The target is the Wadjet protein JetD C-terminal domain-containing protein from Corynebacterium.

Target sequence: MSCTPTERHITYWGDLDAAGFAILNAVRAHFPHTTSLLMDTATVTEFQHLAVPDPGDGSAALTHLSTEEQRAYRLLFTACRLRIEQERIPFAHVNAVIHATLAAA

Starting antibody Fv, numbered sequentially along each chain: VH: QVQLVQSGAEVKKPGSSVKVSCKASGYTFEDYLIHWVRQAPGQGLEWMGWIDPMFDDTQYNEKFKGRVTITADKSTSTAYMELSSLRSEDTAVYYCARSRGSIDYWGQGTTVTVSS VL: DIQMTQSPSSLSASVGDRVTITCKASQNISDYLAWYQQKPGKAPKSLISSASTLQSGVPSRFSGSGSGTDFTLTISSLQPEDFATYFCQQNYGLTRTFGQGTKVEIK

Predicted complex (target, then binder):
């Protein structure tokens, strides 16, 4: 029993929408140390101009989200009813965040 | 029955601050945003900002950023709007309103008069 | 920075008239548009959400239509209690913008 799925570190990066947060929630239920990339309120605020209407249902309780992820999820469904596709975020921004994360480690 | 009850009218001098309260009842306070909207005499509605009481996240109209502070107290189901460095053009009726998507309920309004 | 322009700024009408008010957004806002009614000395009242969804207790003579940038509020047969100022509001994204209002007066 030296390695179980719950001991793995996963970085998840999905769409900023009902489905993306639901997937993150499900992944973290199995891998408690999962972190998310660019699924936070700062990203929603900076890239809201890229958002489109979200047909998804944002009413589900997602108990395995971090506080910051819950803030972003709620921002999208309480204030906005919008979604941001991850692929629309500029690569330069994604690369800068990844490099900053690696430099801090 | 959803209710938003605001504090009473205020008369203020230029350069001072005002803090208006909005007590919510009839629903789960932290499930909805609280907006502040003002209306100067004879003018239209002007959105000032909102707060999400669950997390105290705020968004402000850039026009008021730096002068307006919106807060909430979950234990009393009360939102507050504080406007500083008051000027005569801040004379208005100030409304709180709740939303999930669009606004569905409004407070009765609070008249703030700024006079020298 | 979404701007909302209402037309007309005011209108005069008689009881029984069909009244049409328009609202134009500076960008596509889908159906993320609400209509409010305000009578003198009173708080605004919600009429319509999501461009066309009538709020509870609002008479069926009120209707809303439109999507994208162009929206219309219609009162099919104006009643005495409908003389008021009407505002549209966008709720697309994090900010909110009201139209400047349309005052409906007795002819």
């Amino acid at each position: 029993m030296s390695c179980t799925p719950t001991e793995r570190h996963i970085t998840y990066w999905g769409d900023l929408d009902a489905a993306g947060f639901a997937i993150l929630n499900a992944v973290r239920a199995h891998f408690p140390h999962t972190t998310s990339l660019l699924m936070d309120t700062a990203t929603v605020t900076e890239f809201q101009h890229l958002a489109v209407p979200d047909p998804g249902d944002g009413s589900a309780a997602l108990t395995h989200l971090s506080t910051e992820e819950q803030r972003a999820y709620r921002l999208l469904f309480t204030a906005c009813r919008l979604r941001i596709e991850q692929e629309r975020i500029p690569f330069a921004h994604v690369n800068a965040v990844i490099h900053a994360t690696l430099a801090a480690a | 029955q959803v209710q938003l009850v605001q504090s009473g009218a205020e008369v203020k001098k230029p350069g001072s601050s005002v803090k208006v309260s909005c007590k919510a009842s009839g629903y789960t306070f932290e499930d909805y945003l609280i907006h502040w909207v003002r209306q100067a005499p004879g003018q239209g509605l002007e959105w000032m900002g909102w707060i999400d009481p669950m997390f105290d996240d705020t968004q402000y109209n850039e026009k008021f950023k730096g002068r307006v502070t919106i807060t909430a107290d979950k234990s009393t189901s009360t939102a507050y709007m504080e406007l500083s460095s008051l000027r005569s053009e801040d004379t208005a009726v100030y409304y709180c309103a709740r939303s999930r998507g669009s606004i569905d309920y409004w407070g009765q309004g609070t008249t703030v008069t700024v006079s020298s | 920075d979404i701007q909302m322009t209402q037309s007309p700024s005011s209108l005069s009408a008689s009881v029984g008239d069909r009244v049409t008010i328009t609202c134009k957004a500076s960008q596509n806002i889908s159906d993320y548009l609400a209509w409010y009614q305000q009578k003198p000395g009173k708080a605004p009242k919600s009429l319509i959400s999501s461009a066309s969804t009538l709020q509870s207790g609002v008479p069926s003579r009120f209707s809303g239509s439109g999507s994208g940038t162009d929206f219309t509020l219609t009162i099919s047969s104006l009643q005495p209690e409908d003389f008021a100022t009407y505002f549209c509001q966008q709720n697309y994204g994090l900010t909110r913008t009201f139209g400047q209002g349309t005052k409906v007066e007795i002819k």

Every structure and effect described here is computed, resting on a model's assessment of the interface rather than on measurement.

## Heavy E30R, heavy G101A and light Y92L

This mutant is less likely to bind than the starting design, by the model. Heavy positions 30 and 101 keep their backbone hydrogen bonds to target Arg74 and Thr78. In CDR-L3, leucine still rests against target Pro53 and Leu82 but lacks tyrosine's hydrogen bond to the Ala51 backbone. That loss may matter, as may bringing a positive charge near Arg74, but the swaps cannot be judged separately.

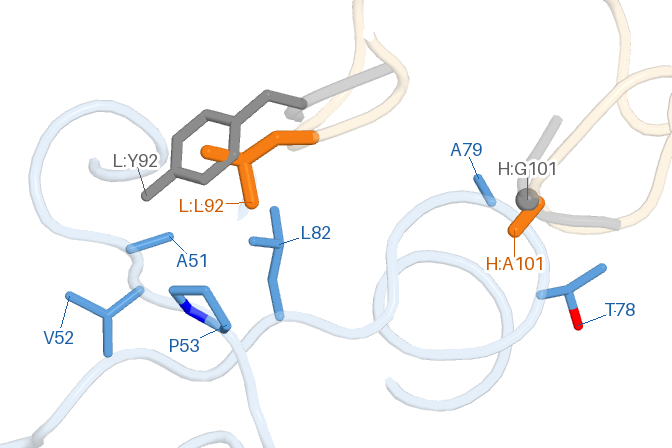
Light Y92L and heavy G101A near target Ala51, Pro53, Thr78 and Leu82, with old side chains gray, new ones orange and target residues blue. Throughout, dashed lines are the polar contacts of just the one model drawn; the text counts only contacts that most of the models share.

## Heavy L33M, heavy F55L and light L94Q

Together these swaps are expected to reduce affinity sharply. The model cannot place the mutant reliably, so only the old contacts are known. Heavy Leu33 touches target Thr78 and Ala79, heavy Phe55 lies along the helix from Thr67 to Arg74, and light Leu94 meets Gln48, Leu75 and Cys80. Disturbing so much nonpolar packing at once probably costs too much.

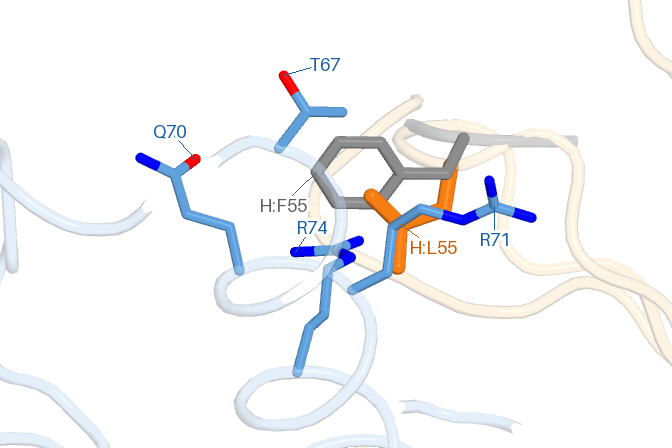
Heavy F55L, laid onto the earlier pose, beside target Thr67, Gln70, Arg71 and Arg74.

## Heavy D31G

Removing this CDR-H1 side chain is predicted to be harmless, with no gain either, so it is not kept. Aspartate only grazes target Arg74 and Thr78, and glycine still grazes Arg74. There seems to be little here to lose.

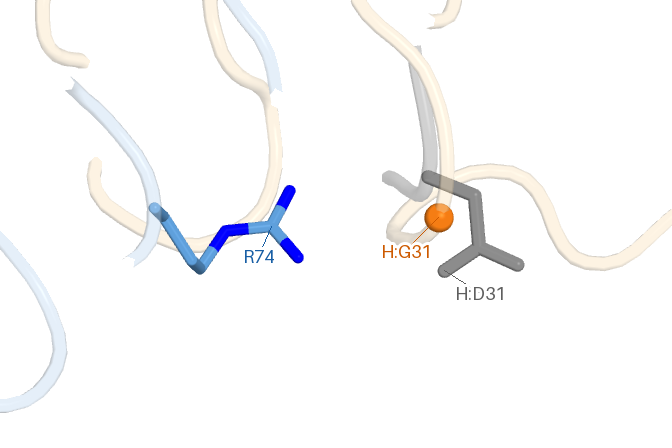
Heavy D31G near target Arg74.

## Heavy D52Q

The model finds this mutant less likely to bind. In the running best, Asp52 of CDR-H2 sits against target Arg74 and forms a salt bridge with it. Glutamine is longer and neutral, and yields no dependable structure. Losing the charge pair is the likely cause.

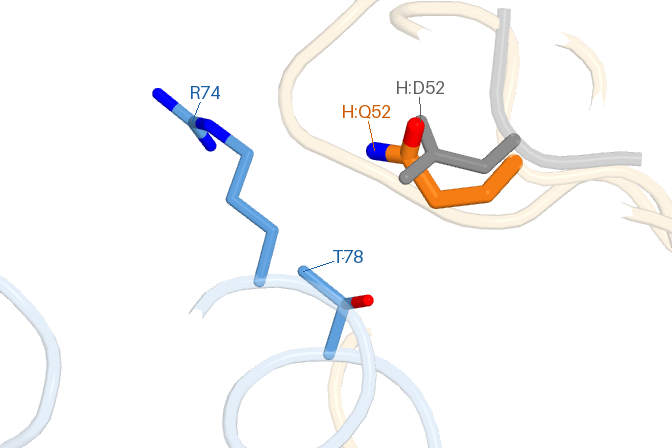
Heavy D52Q near target Arg74 and Thr78.

## Heavy L33A, heavy R100K and light Y92E

This combination is predicted to be very harmful, and its placement is uncertain. Alanine shortens the side chain covering target Thr78 and Ala79, while glutamate puts a charge where a ring meets nonpolar Pro53 and Leu82. Either seems a likelier culprit than replacing heavy Arg100, which only brushes Thr78.

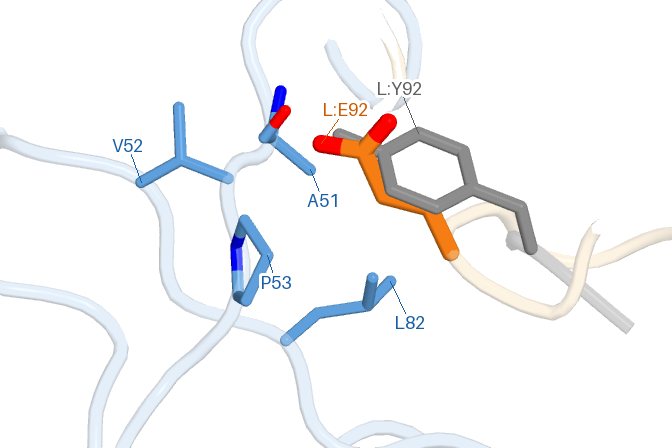
Light Y92E near target Ala51, Val52, Pro53 and Leu82.

## Heavy D31M, light Y32N and light R96Y

A large drop in affinity is expected from these swaps, and no trustworthy complex emerges. In the running best, light Tyr32 contacts target Pro53, Arg81 and Leu82 and hydrogen-bonds to the Arg81 backbone, while light Arg96 bonds to the Ala79 backbone. Side chains of such different reach may be unable to hold this target loop.

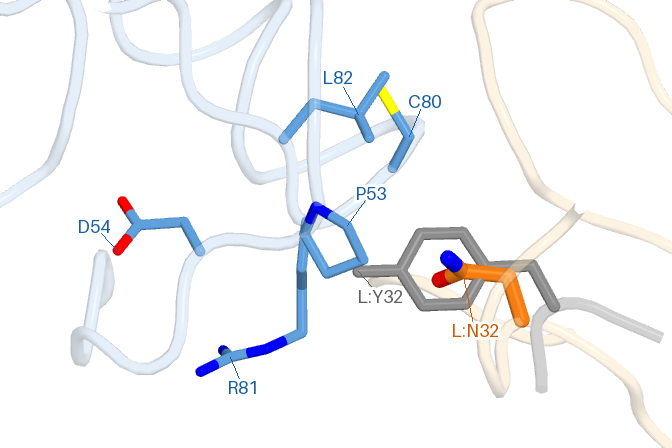
Light Y32N near target Pro53, Asp54, Arg81 and Leu82.

## Heavy L33I

Isoleucine is predicted to be harmless but no better, so leucine stays. It keeps target Ala79 and gives up Thr78, and light Tyr92 slips off Pro53. A similarly sized nonpolar side chain appears to be enough here.

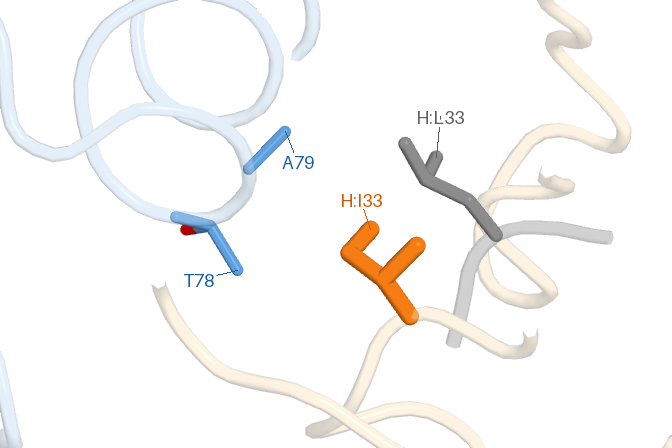
Heavy L33I beside target Thr78 and Ala79.

## Light L94Y

This CDR-L3 swap is expected to enhance affinity, and the mutant becomes the running best. Tyrosine keeps leucine's contacts with target Gln48 and Cys80 but not Leu75, which heavy Asp57 now touches. Heavy Leu33, heavy Trp50 and light Tyr32 each lose some packing. The contacts do not explain the gain, though a broad ring may fill the site better.

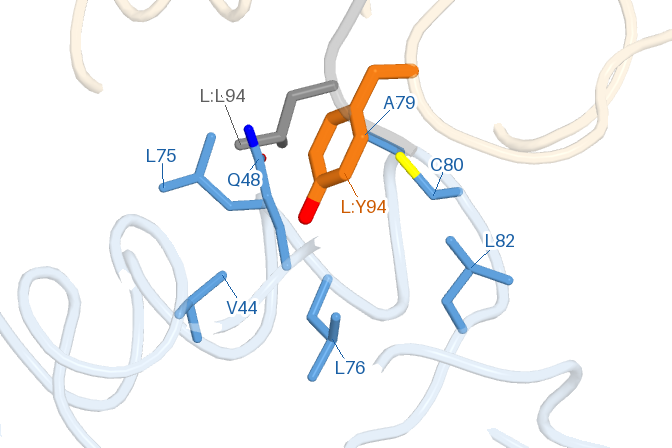
Light L94Y among target Gln48, Leu75, Leu76 and Cys80.

## Heavy D52N, light Y92P and light Y94N

By the model, this mutant is far less likely to bind, and its position on the target is unresolved. Neutral heavy Asn52 cannot form the salt bridge with target Arg74. CDR-L3 also loses the rings facing Pro53 and Leu82 on one side and Gln48 and Cys80 on the other. Any of these changes could contribute.

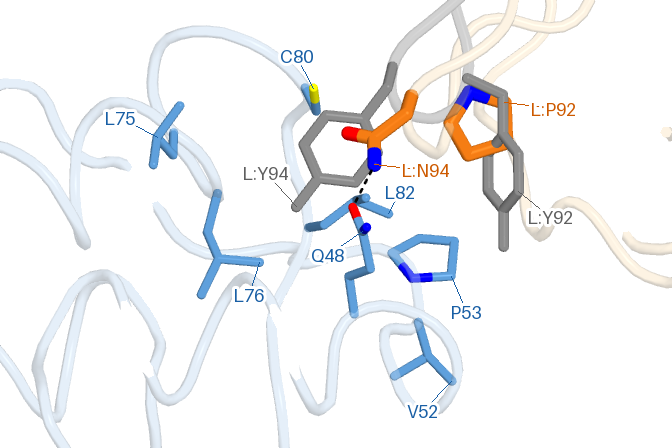
Light Y94N and Y92P near target Gln48, Pro53, Cys80 and Leu82.

## Heavy Y32F

Affinity is expected to stay about the same, and the swap is dropped. Either ring makes only glancing contact with target Arg74, so the hydroxyl seems dispensable. Light Ser30 loses touch with Pro53 at no evident cost.

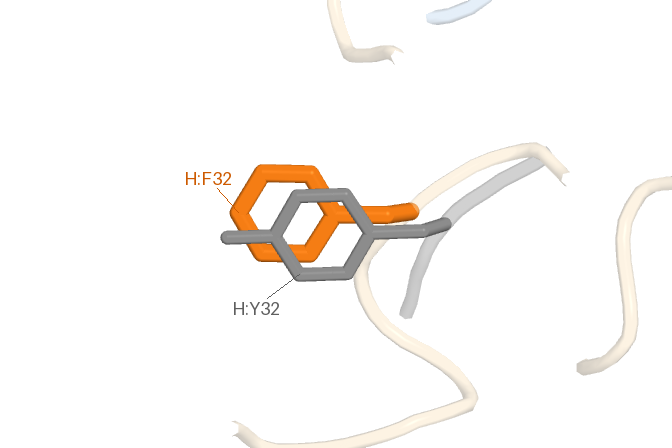
Heavy Y32F, with no target residue close enough to be drawn.

## Heavy D52W

Tryptophan here is predicted to be severely harmful, leaving no reliable model of the complex. Like glutamine, it removes the charge facing target Arg74. Its bulk may also crowd the helix, which would account for the larger penalty.

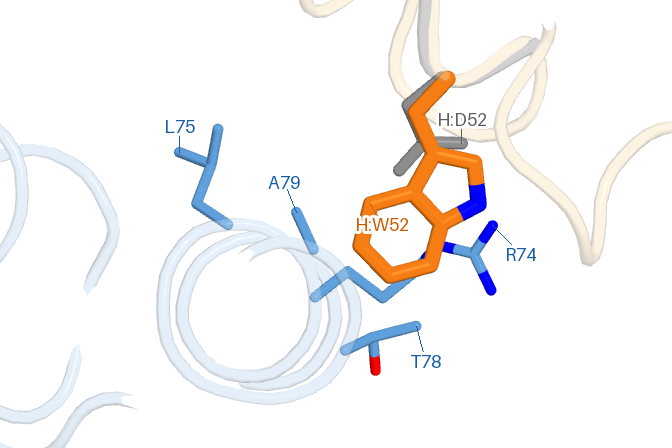
Heavy D52W, laid onto the earlier pose, near target Arg74, Leu75, Thr78 and Ala79.

## Heavy F55V, light G93V and light Y94R

These swaps are expected to reduce affinity greatly, and the model settles on no arrangement. They remove the heavy ring lying on target Gln70, Arg71 and Arg74 and the light ring meeting Gln48 and Cys80. Light Val93 also adds bulk where glycine skims Cys80 and Leu82. Lost aromatic packing is a plausible cause, but is not isolated.

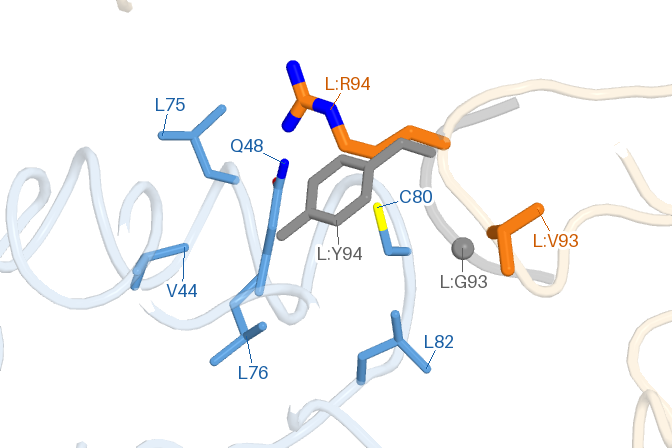
Light Y94R and G93V, laid onto the earlier pose, near target Gln48, Leu75, Cys80 and Leu82.

## Heavy L33Q, heavy D57N and light S30T

The model rates this mutant less likely to bind. Heavy Gln33 still touches target Ala79, and light Thr30 still touches Pro53. Heavy Asn57 trades the salt bridge with Arg71 for a hydrogen bond and leaves Leu75. The lost charge or the added polarity beside Ala79 may outweigh new packing by heavy Trp50 and Phe55.

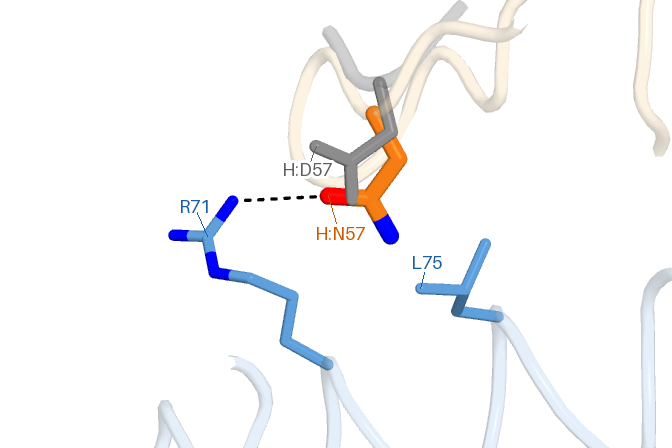
Heavy D57N beside target Arg71 and Leu75.

## Heavy E30D, heavy F55Y and light Y32H

Although conservative, this set is predicted to be strongly harmful, with no credible placement. Heavy Glu30 binds target Arg74 through a backbone hydrogen bond, which aspartate could in principle retain. Suspicion falls more on the hydroxyl added to heavy Phe55, or on light His32 being too short for tyrosine's bonds to the Asp54 and Arg81 backbones.

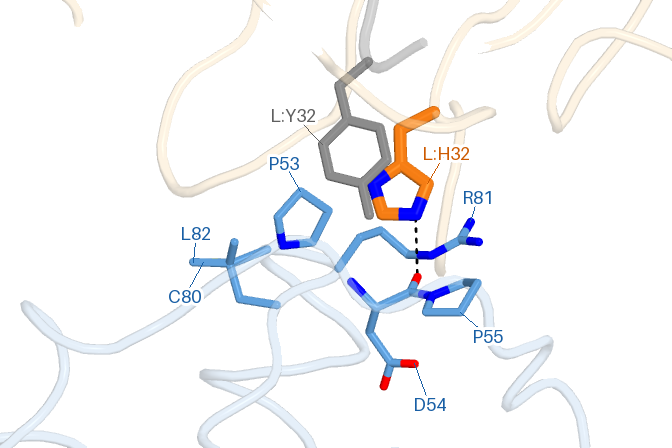
Light Y32H near target Pro53, Asp54, Arg81 and Leu82.

## Heavy D52V

Valine is expected to reduce affinity. It rests against target Arg74 but cannot form a salt bridge. Heavy Asp31 takes over that pairing and heavy Arg100 bonds to the target Gly58 backbone, yet these apparently fail to compensate. The charge seems to work best from position 52.

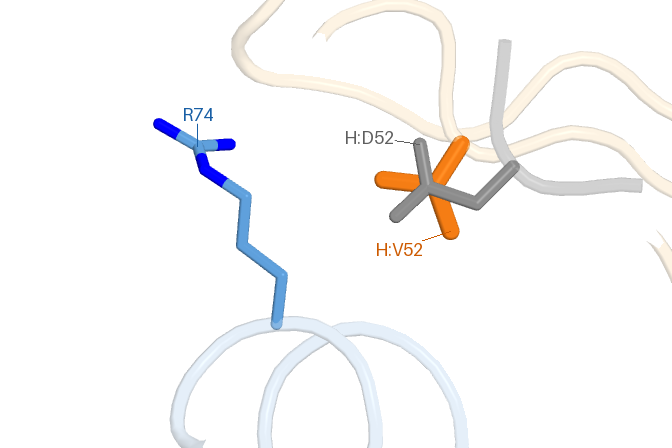
Heavy D52V beside target Arg74.

## Heavy G101P

This CDR-H3 swap is predicted to be helpful and joins light Tyr94 in the running best. Glycine by now only skims target Thr78, whereas proline presses against Arg81. Its ring adds contact surface and may also stiffen the loop in a suitable shape.

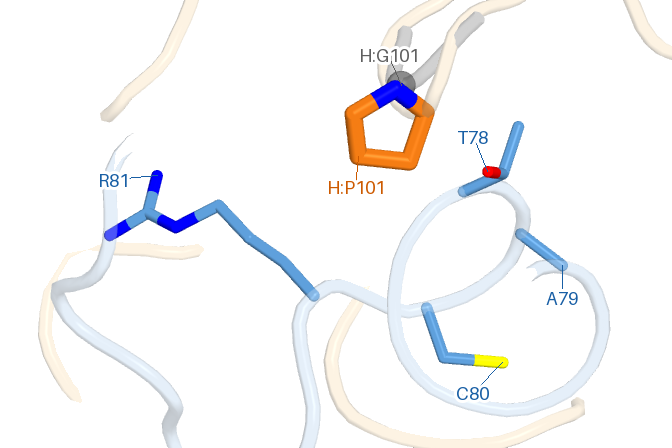
Heavy G101P near target Thr78, Ala79, Cys80 and Arg81.

## Heavy D31N, heavy S102E and light Y94W

This mutant is more likely to bind, by the model, and all three swaps are carried forward. Light Trp94 keeps target Gln48 and Cys80, reaches Ala51, Leu75, Leu76 and Leu82, and hydrogen-bonds to the Leu75 backbone. Heavy Glu102 forms a salt bridge with Arg81, where serine had no lasting contact. Heavy Asn31 stays peripheral. The tryptophan and glutamate both look useful, but this mutant cannot divide the credit.

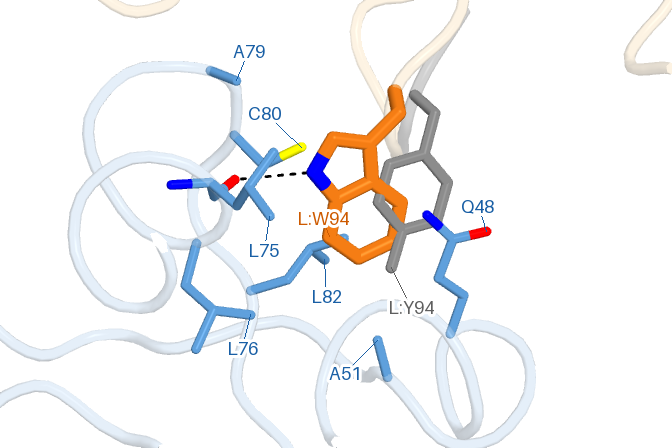
Light Y94W among target Gln48, Ala51, Leu75, Leu76, Cys80 and Leu82.

## Light W94Y

Going back to tyrosine is predicted to be harmful, so tryptophan stays. The smaller ring keeps target Gln48, Leu75 and Cys80 but loses Ala51, Leu76, Leu82 and the backbone hydrogen bond. Light Tyr32 regains its bond to the Asp54 backbone, evidently not enough. This single swap shows that tryptophan itself contributes, probably by filling the pocket more fully.

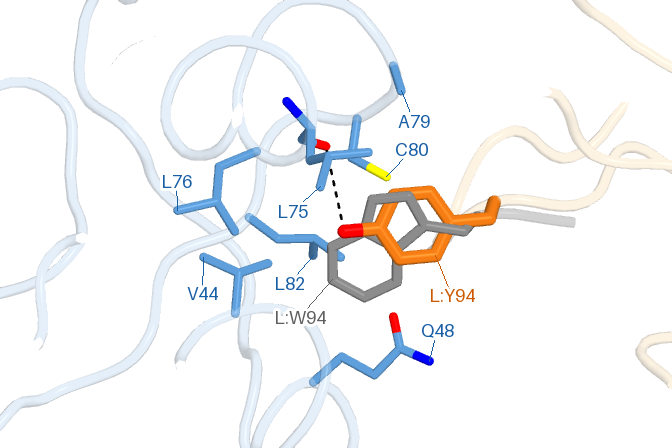
Light W94Y among target Gln48, Leu75, Leu76 and Cys80.

## What the target wants

The best design carries heavy D31N, G101P and S102E with light L94W. It is far more likely to bind than the start, by the model, and its interface is predicted with confidence.

Final sequence: VH: QVQLVQSGAEVKKPGSSVKVSCKASGYTFENYLIHWVRQAPGQGLEWMGWIDPMFDDTQYNEKFKGRVTITADKSTSTAYMELSSLRSEDTAVYYCARSRPEIDYWGQGTTVTVSS VL: DIQMTQSPSSLSASVGDRVTITCKASQNISDYLAWYQQKPGKAPKSLISSASTLQSGVPSRFSGSGSGTDFTLTISSLQPEDFATYFCQQNYGWTRTFGQGTKVEIK

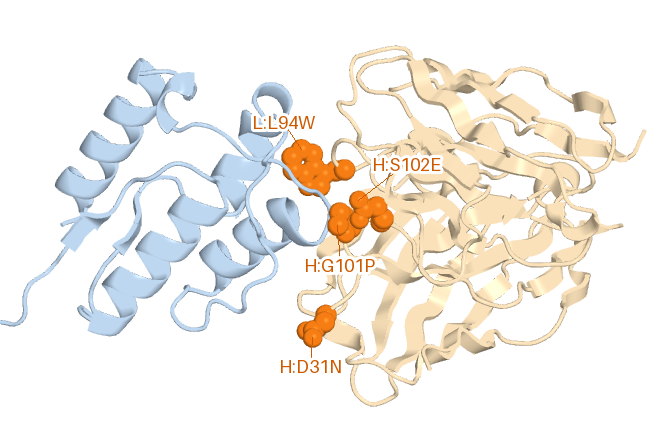
The final complex, with the target pale blue, the binder pale orange and side chains that differ from the start as orange spheres.

The predictions favor a large aromatic at light 94, best of all tryptophan, in the pocket around target Leu75, Leu76, Cys80 and Leu82. They favor proline at heavy 101, against Ala79 to Arg81.

They also favor acidic partners for the target's arginines. Heavy Asp52 facing Arg74 is the clearest case. Heavy Asp57 pairs with Arg71, and heavy Glu102 and light Asp31 with Arg81, though none of these is tested alone.

Heavy 33 accepts leucine or isoleucine over target Ala79, while heavy 31 and 32 tolerate the single swaps tried. Heavy Phe55 on the helix, and light Tyr32, Tyr92 and Arg96 on the target's loops, seem worth keeping, although they change only in combinations.

The predictions argue against neutralizing or enlarging heavy Asp52, shrinking light Trp94, and replacing several contact residues at once with smaller or more polar ones.